# Designing an antibody Fv against the molybdopterin synthase sulfur carrier subunit

Target, the molybdopterin synthase sulfur carrier subunit from the Bacteroidota/Chlorobiota group: MNVTVKFFAIARDITGTPELTLEVPAGMAASELLDALESKYPGFGTWKSFVRVAVNREYVSNERILSAGDEIAIIPPVSGG

Starting Fv, numbered sequentially along each chain: VH: QVQLVQSGAEVKKPGASVKVSCKASGYISIKDYIHWVRQAPGQGLEWIGKIYLKNGKAHFNQKFEDRATLTVDRSTSTVYMELSSLRSEDTAVYYCAKEGKWSLDYWGQGTTVTVSS VL: DIQMTQSPSSLSASVGDRVTITCRTSGNAYNELAWYQQKPGKAPKLLIYNANTLADAVPSRFSGSGSGTDYTLTISSLQPEDFATYYCQHANILLSTFGGGTKVEIK

Structure prediction before any mutation:
Amino acid sequence: MNVTVKFFAIARDITGTPELTLEVPAGMAASELLDALESKYPGFGTWKSFVRVAVNREYVSNERILSAGDEIAIIPPVSGG
Amino acid sequence: QVQLVQSGAEVKKPGASVKVSCKASGYISIKDYIHWVRQAPGQGLEWIGKIYLKNGKAHFNQKFEDRATLTVDRSTSTVYMELSSLRSEDTAVYYCAKEGKWSLDYWGQGTTVTVSS
Amino acid sequence: DIQMTQSPSSLSASVGDRVTITCRTSGNAYNELAWYQQKPGKAPKLLIYNANTLADAVPSRFSGSGSGTDYTLTISSLQPEDFATYYCQHANILLSTFGGGTKVEIK
């Protein structure tokens, strides 16, 4: 199945792209996507535990099972500063 | 440089299990995946699965999901692949390989596993 | 799961020939495709990743092209050391599949 992964703010800078379309297996959890992104983009792991994941514009837990055509947003924390 | 050194050849009977090791050295990260790929005599490459070194989570080709186990010993930088309920068609060379960004850029030397009566 | 059809299964060629090998996927692979070279008794060696990116220390006579469901490995001028078996690989974020291989033999 395919999904679209969107990267915002520092996540976009680390990956070098605002968006990827990826082929993923059925039954994949959001946590597994985050592990794979950590492996592929070394800077991503520095704050992997701080990002929020949204699926189709709704925040989800890392245990969320992804579905075909999902739009997955990787949303780093907003600085108050 | 990354180097993957695998354990030696194994001869097993049908129904037994085999455990192959893959010791990683050089600039390897716990954020790396190690894959296992096999090749039966005269045949092509067949992907078995992979393991994330950081958390030990493994993913498998559906064909092997019920018979294969991947584990990691972080203290020795060694990954193990165990295949149970062996049959003659499991006779193959078994390779470990490190995933780079989007590909398998470093490979072990291969381990020959022979399953015969 | 994306299935791979690699063709031809074998070919004979002479030094200096231009060689093309194709890999067709059952669905869009989104350029998540790699090419490997394997010589008898040796582990595979990475040539191309992301469909068209040359791996480190690979000669420039090797190139990859394609998109969608059709991908090609080209050797622009075959050298004696290029007689080997070549494999394509689709690797999504979590799982992987190899093509059936193409044996390139000396004519």

All structures and binding effects described here were computed, not measured in a laboratory.

## CDR-H1 and CDR-L3 along the target helix

Replacing VH tyrosine 33 with lysine was predicted to make the Fv bind far worse than the starting design, which remained the incumbent, or best design so far. This CDR-H1 tyrosine had rested against Ser39 on a target helix. With lysine, the complex could not be modelled reliably. A flexible, charged chain is probably a poor substitute for a broad ring, especially near the target's positive Lys40.

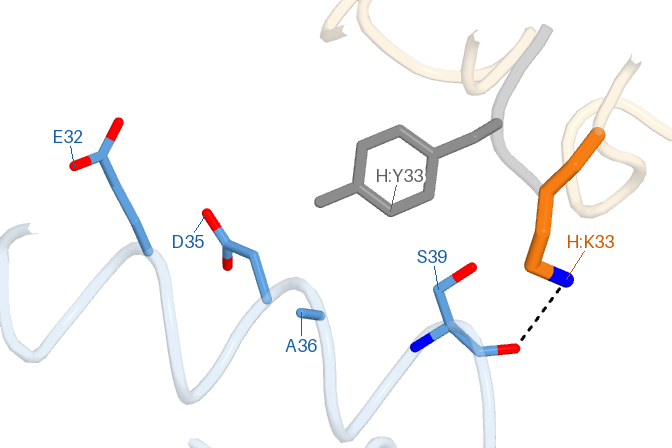
VH tyrosine 33 to lysine near target Glu32, Asp35, Ala36 and Ser39, with the old side chain gray, the new one orange and target residues blue. These views use one predicted model apiece and draw its polar contacts as dashes; the text goes by what most predictions agree on, which may be fewer bonds.

The variant with VL isoleucine 93 to phenylalanine was expected to reduce affinity sharply and was dropped. From CDR-L3, the isoleucine had nestled against target Val24, Met28, Ala36 and Lys40, a largely nonpolar patch between a strand and the helix. Phenylalanine gave no dependable binding arrangement. It is also hydrophobic, so the likely trouble was the size and rigidity of its ring.

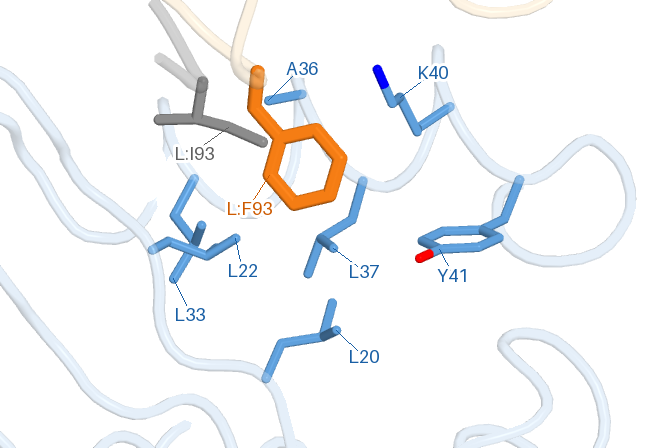
VL isoleucine 93 to phenylalanine among target Leu22, Leu33, Ala36, Leu37 and Lys40.

Together, VH lysine 31 to tyrosine and VL leucine 94 to asparagine were predicted to bind much worse, and neither was kept. VH Lys31 had touched target Glu38 and made a backbone hydrogen bond to Ser39, while VL Leu94 had covered target Pro25, Met28 and Glu32. The variant's placement was uncertain. Losing a positive charge beside a glutamate could have hurt, as could putting an amide on nonpolar surface, but the effects could not be separated.

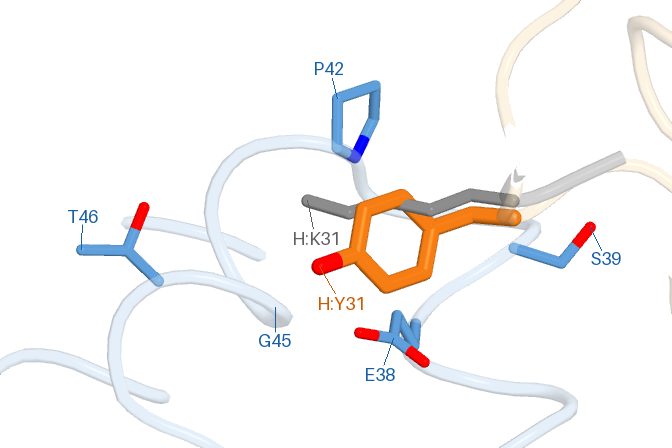
VH lysine 31 to tyrosine, laid onto the earlier design's pose, near target Glu38, Ser39 and Gly45.

With VH aspartate 32 to serine, the Fv was predicted to bind better, and this variant became the incumbent. The aspartate had only grazed target Ser39, and the serine made no lasting target contact. Elsewhere, VH Lys101 gained contact with target Tyr41 and VL Tyr30 with Glu23, while VH Lys31 lost its hydrogen bond to Ser39 and VL His90 left Glu23. Removing a negative charge near an acidic helix may have helped, although the contacts gave no clear explanation.

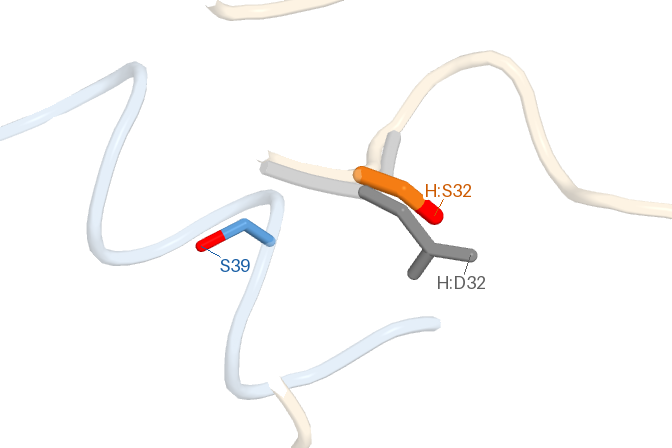
VH aspartate 32 to serine beside target Ser39.

## Contacts around Glu23, Asp35 and Lys40

VL asparagine 92 to aspartate was expected to reduce affinity greatly and was discarded. In the incumbent, this CDR-L3 asparagine hydrogen-bonded to target Glu23 and lay against Glu23 and Val24. The aspartate instead made a backbone hydrogen bond with target Lys40. The VH side also rearranged: Tyr33 and Glu99 gained hydrogen bonds to target Ser39, but Lys54 lost its salt bridge to Glu38, Lys101 lost its hold on Lys40 and Tyr41, and VH Lys50 came close to the like-charged Lys40. Repulsion between the new carboxylate and Glu23 plausibly drove the shift.

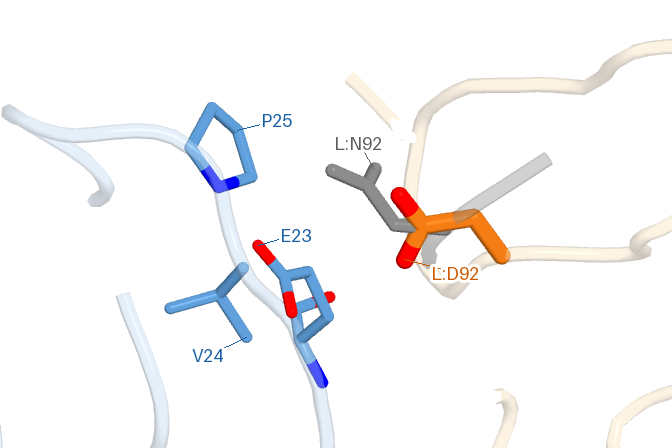
VL asparagine 92 to aspartate beside target Glu23, Val24 and Pro25.

A variant combining VH tyrosine 52 to lysine with VH tryptophan 102 to glutamine was predicted to bind far worse, so the incumbent stood. VH Tyr52, in CDR-H2, had leaned on target Asp35 and hydrogen-bonded to Glu38. VH Trp102, in CDR-H3, had lain against target Leu22 and Lys40. No trustworthy complex emerged without them. Aromatic rings bury surface with little loss of flexibility, which may explain why two mobile polar chains fell short, though either replacement could have been responsible.

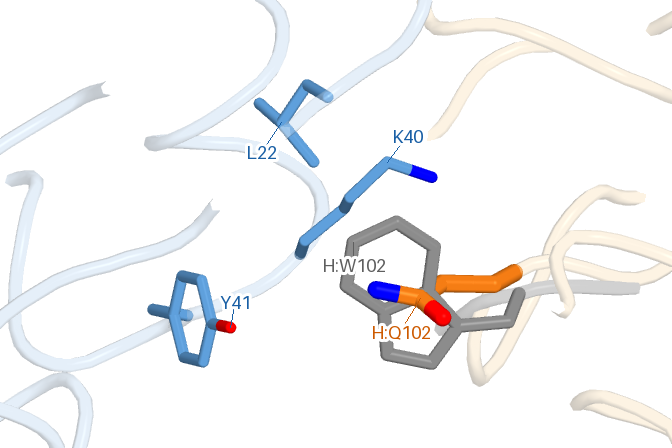
VH tryptophan 102 to glutamine, laid onto the earlier design's pose, near target Leu22, Lys40 and Tyr41.

Pairing VH tyrosine 33 to alanine with VL leucine 94 to lysine was expected to reduce affinity steeply, and both were set aside. Alanine removed the ring that had met target Ser39, and lysine put a charge where leucine had covered target Pro25, Met28 and Glu32. The model could not place this Fv with any certainty. The result was consistent with a need for a ring at VH 33 and a nonpolar chain at VL 94, but the leucine was never replaced alone.

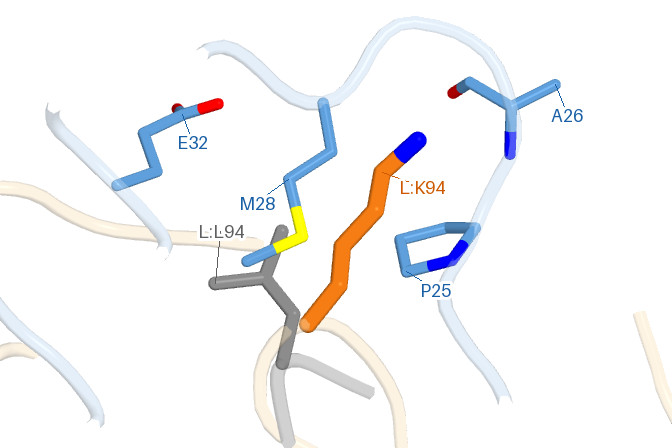
VL leucine 94 to lysine, laid onto the earlier design's pose, near target Pro25, Met28 and Glu32.

The variant carrying VH lysine 101 to alanine and VL asparagine 92 to serine was predicted to bind about as well as the incumbent and did not displace it. VH Ala101 kept the backbone hydrogen bond with target Lys40 but gave up the lysine's packing against Lys40 and Tyr41. VL Ser92 hydrogen-bonded to the backbone of target Glu23 without the asparagine's wider contact, and VL His90 returned to Glu23. Neither original side chain seemed essential, unless opposing effects had cancelled.

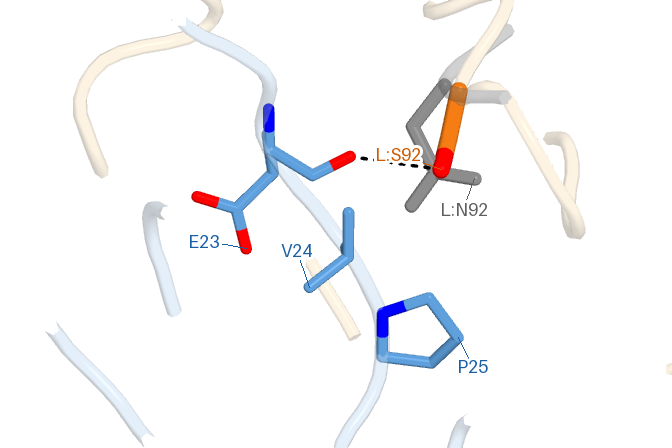
VL asparagine 92 to serine beside target Glu23, Val24 and Pro25.

## The CDR-H3 loop

VH glycine 100 to phenylalanine was expected to enhance affinity, and it joined VH Ser32 in a new incumbent. Neither residue at position 100 held steady contact with the target, but its neighbors moved. VH Trp102 settled against target Ala36 and hydrogen-bonded to its backbone. VH Glu99 traded a salt bridge with target Lys40 for a hydrogen bond to Ser39, and VH Lys101 lost its backbone bond with Lys40 and its contact with Tyr41. Glycine permits many backbone shapes, so phenylalanine may have acted indirectly by restraining the loop.

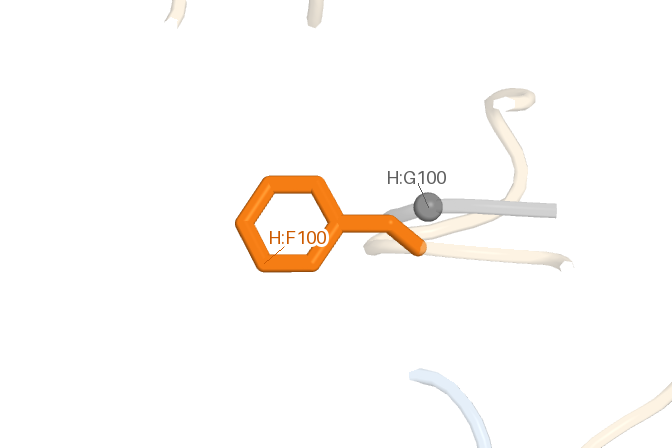
VH glycine 100 to phenylalanine, with no target residue close enough to be drawn.

Changing VH glutamate 99 to glutamine was predicted to make the Fv bind much worse, and the glutamate stayed. Both side chains hydrogen-bonded to target Ser39, so that contact did not explain the result. However, VH Trp102 lost its bond to the target Ala36 backbone, VL Tyr30 left target Leu22, and CDR-L3 reorganized around target Glu23, gaining hydrogen bonds through VL His90 and Ile93 while losing one through Asn92. The negative charge may have helped to position CDR-H3 or to complement target Lys40 from a distance.

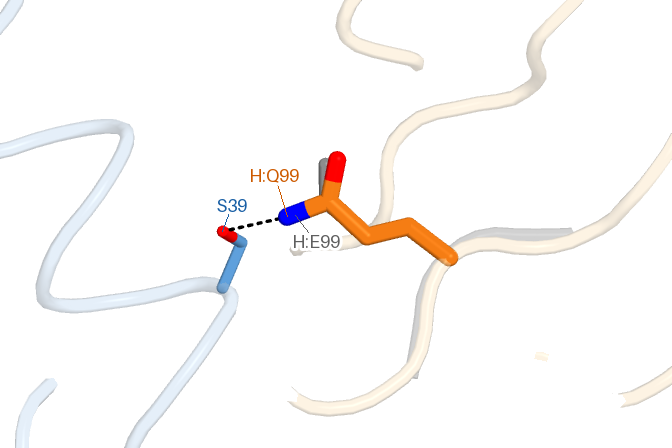
VH glutamate 99 to glutamine beside target Ser39.

## The target strand and the acidic face of the helix

VL asparagine 92 to aspartate, now made in the incumbent containing VH Phe100, was expected to reduce affinity severely and was rejected. The asparagine had hydrogen-bonded to the backbone of target Glu23, whereas the aspartate only brushed Glu23, Val24 and Pro25. VL Leu94 gained contact with target Glu32, evidently without compensating. Two unfavorable results in different backgrounds strengthened the inference that a negative charge did not suit this site.

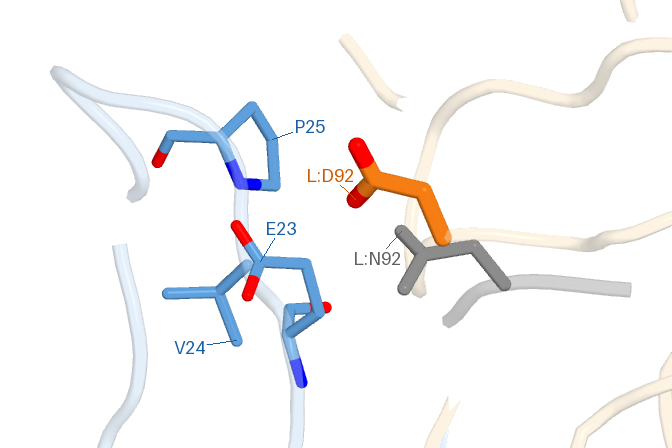
VL asparagine 92 to aspartate near target Glu23, Val24 and Pro25.

With VH asparagine 55 to tyrosine and VL asparagine 50 to tryptophan, the Fv was predicted to bind far worse, leaving the incumbent unchanged. VH Asn55, in CDR-H2, had hydrogen-bonded to target Asp35, and VL Asn50, in CDR-L2, to target Lys40. The variant yielded no convincing complex. Bulky rings may have crowded sites where compact amides had met charged partners, but the loss could not be assigned to either one.

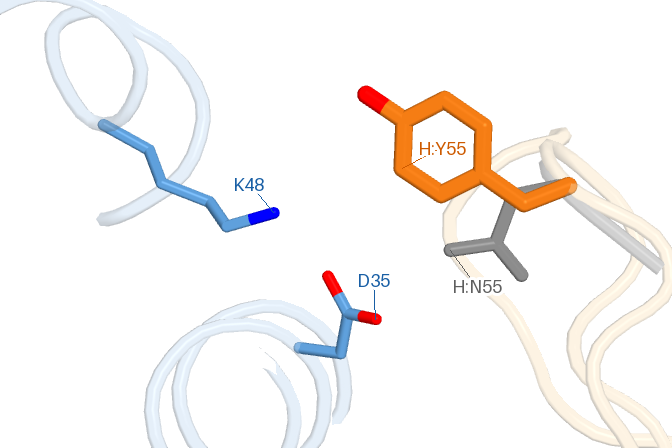
VH asparagine 55 to tyrosine, laid onto the earlier design's pose, near target Asp35 and Lys48.

The combination of VH lysine 31 to arginine and VL asparagine 92 to glycine was expected to enhance affinity, and both passed into the new incumbent. Where the lysine had merely touched target Glu38, the arginine also formed a salt bridge with it and reached Gly45. Its flat guanidinium group is well suited to pairing with a carboxylate. The glycine gave up the hydrogen bond to the target Glu23 backbone and made no steady contact, while neighboring VL Leu94 gained contact with target Glu32. The salt bridge or a more adaptable CDR-L3 could have helped, and neither replacement was tested alone.

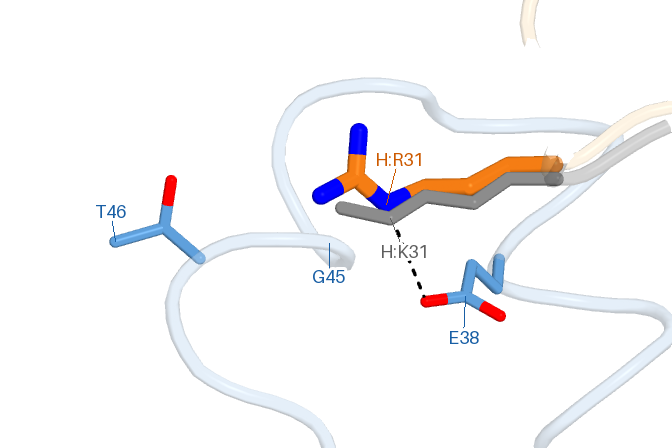
VH lysine 31 to arginine near target Glu38, Gly45 and Thr46.

## The surface around Pro25 and Met28

VH histidine 59 to arginine together with VL leucine 95 to methionine was predicted to bind much worse, and neither was retained. The histidine had rested on target Glu32, while the arginine formed a salt bridge with it and hydrogen-bonded to the backbone of Gly27. The methionine touched target Pro25, as the leucine had. These contacts looked favorable and did not account for the outcome. Ordering longer side chains, or stripping water from an exposed ion pair, may have cost more than it returned.

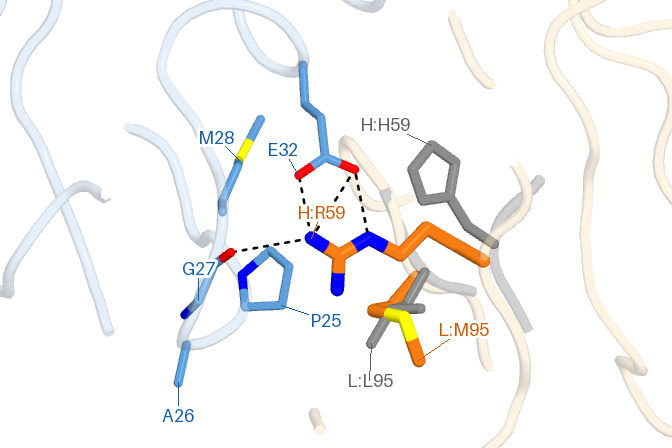
VH histidine 59 to arginine and VL leucine 95 to methionine near target Pro25, Gly27, Met28 and Glu32.

The replacement of VL isoleucine 93 with leucine was expected to reduce affinity, and the isoleucine was kept. It had contacted target Val24, Met28, Leu33 and Ala36, and leucine preserved all but Val24. The two residues are isomers, with isoleucine branching closer to the backbone. Taken with the larger predicted loss for phenylalanine, this suggested that the patch demanded a particular shape as well as hydrophobicity.

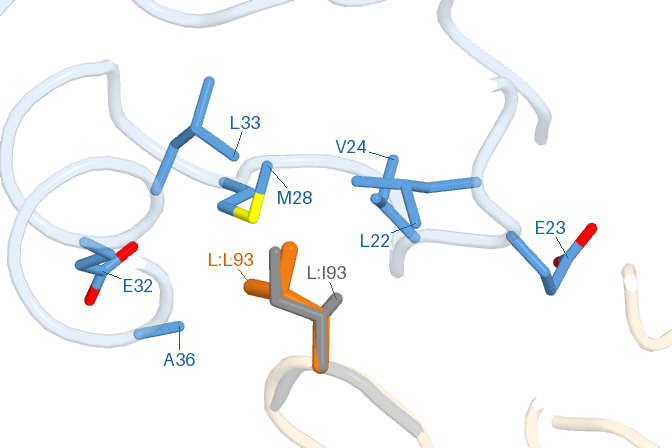
VL isoleucine 93 to leucine among target Val24, Met28, Leu33 and Ala36.

## The complete interface

The best design carried VH lysine 31 to arginine, VH aspartate 32 to serine, VH glycine 100 to phenylalanine and VL asparagine 92 to glycine. It was predicted to bind far better than the starting Fv, with a confidently modelled interface.

Final sequences: VH: QVQLVQSGAEVKKPGASVKVSCKASGYISIRSYIHWVRQAPGQGLEWIGKIYLKNGKAHFNQKFEDRATLTVDRSTSTVYMELSSLRSEDTAVYYCAKEFKWSLDYWGQGTTVTVSS VL: DIQMTQSPSSLSASVGDRVTITCRTSGNAYNELAWYQQKPGKAPKLLIYNANTLADAVPSRFSGSGSGTDYTLTISSLQPEDFATYYCQHAGILLSTFGGGTKVEIK

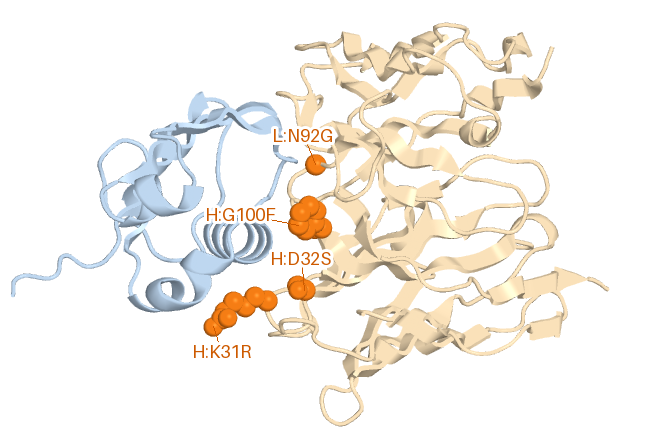
The whole final complex, with the target pale blue, the binder pale orange and side chains that differ from the start as orange spheres.

The predictions favored a closely fitted nonpolar CDR-L3, with VL Ile93 against target Val24, Met28, Leu33 and Ala36 and, on less direct evidence, VL Leu94 and Leu95 over Pro25. They also favored aromatic rings along the target helix, most clearly VH Tyr33 against Asp35 and Ser39. VH Tyr52 at Asp35 and Glu38, and VH Trp102 at Leu22, Ala36 and Lys40, were supported only as a pair.

Around these, the preferred design met target Glu38 with positive VH Arg31 and Lys54, Asp35 with the amide of VH Asn55, Ser39 with negative VH Glu99, and Lys40 with VL Glu32. Residues without steady target contact mattered too, with serine favored over aspartate at VH 32 and phenylalanine over glycine at VH 100.

The predictions argued against a negative charge at VL 92, where small neutral residues appeared acceptable. They also disfavored reshaping or enlarging VL Ile93, neutralizing VH Glu99, and giving up the ring at VH 33. An added salt bridge or hydrogen bond did not by itself assure better predicted binding.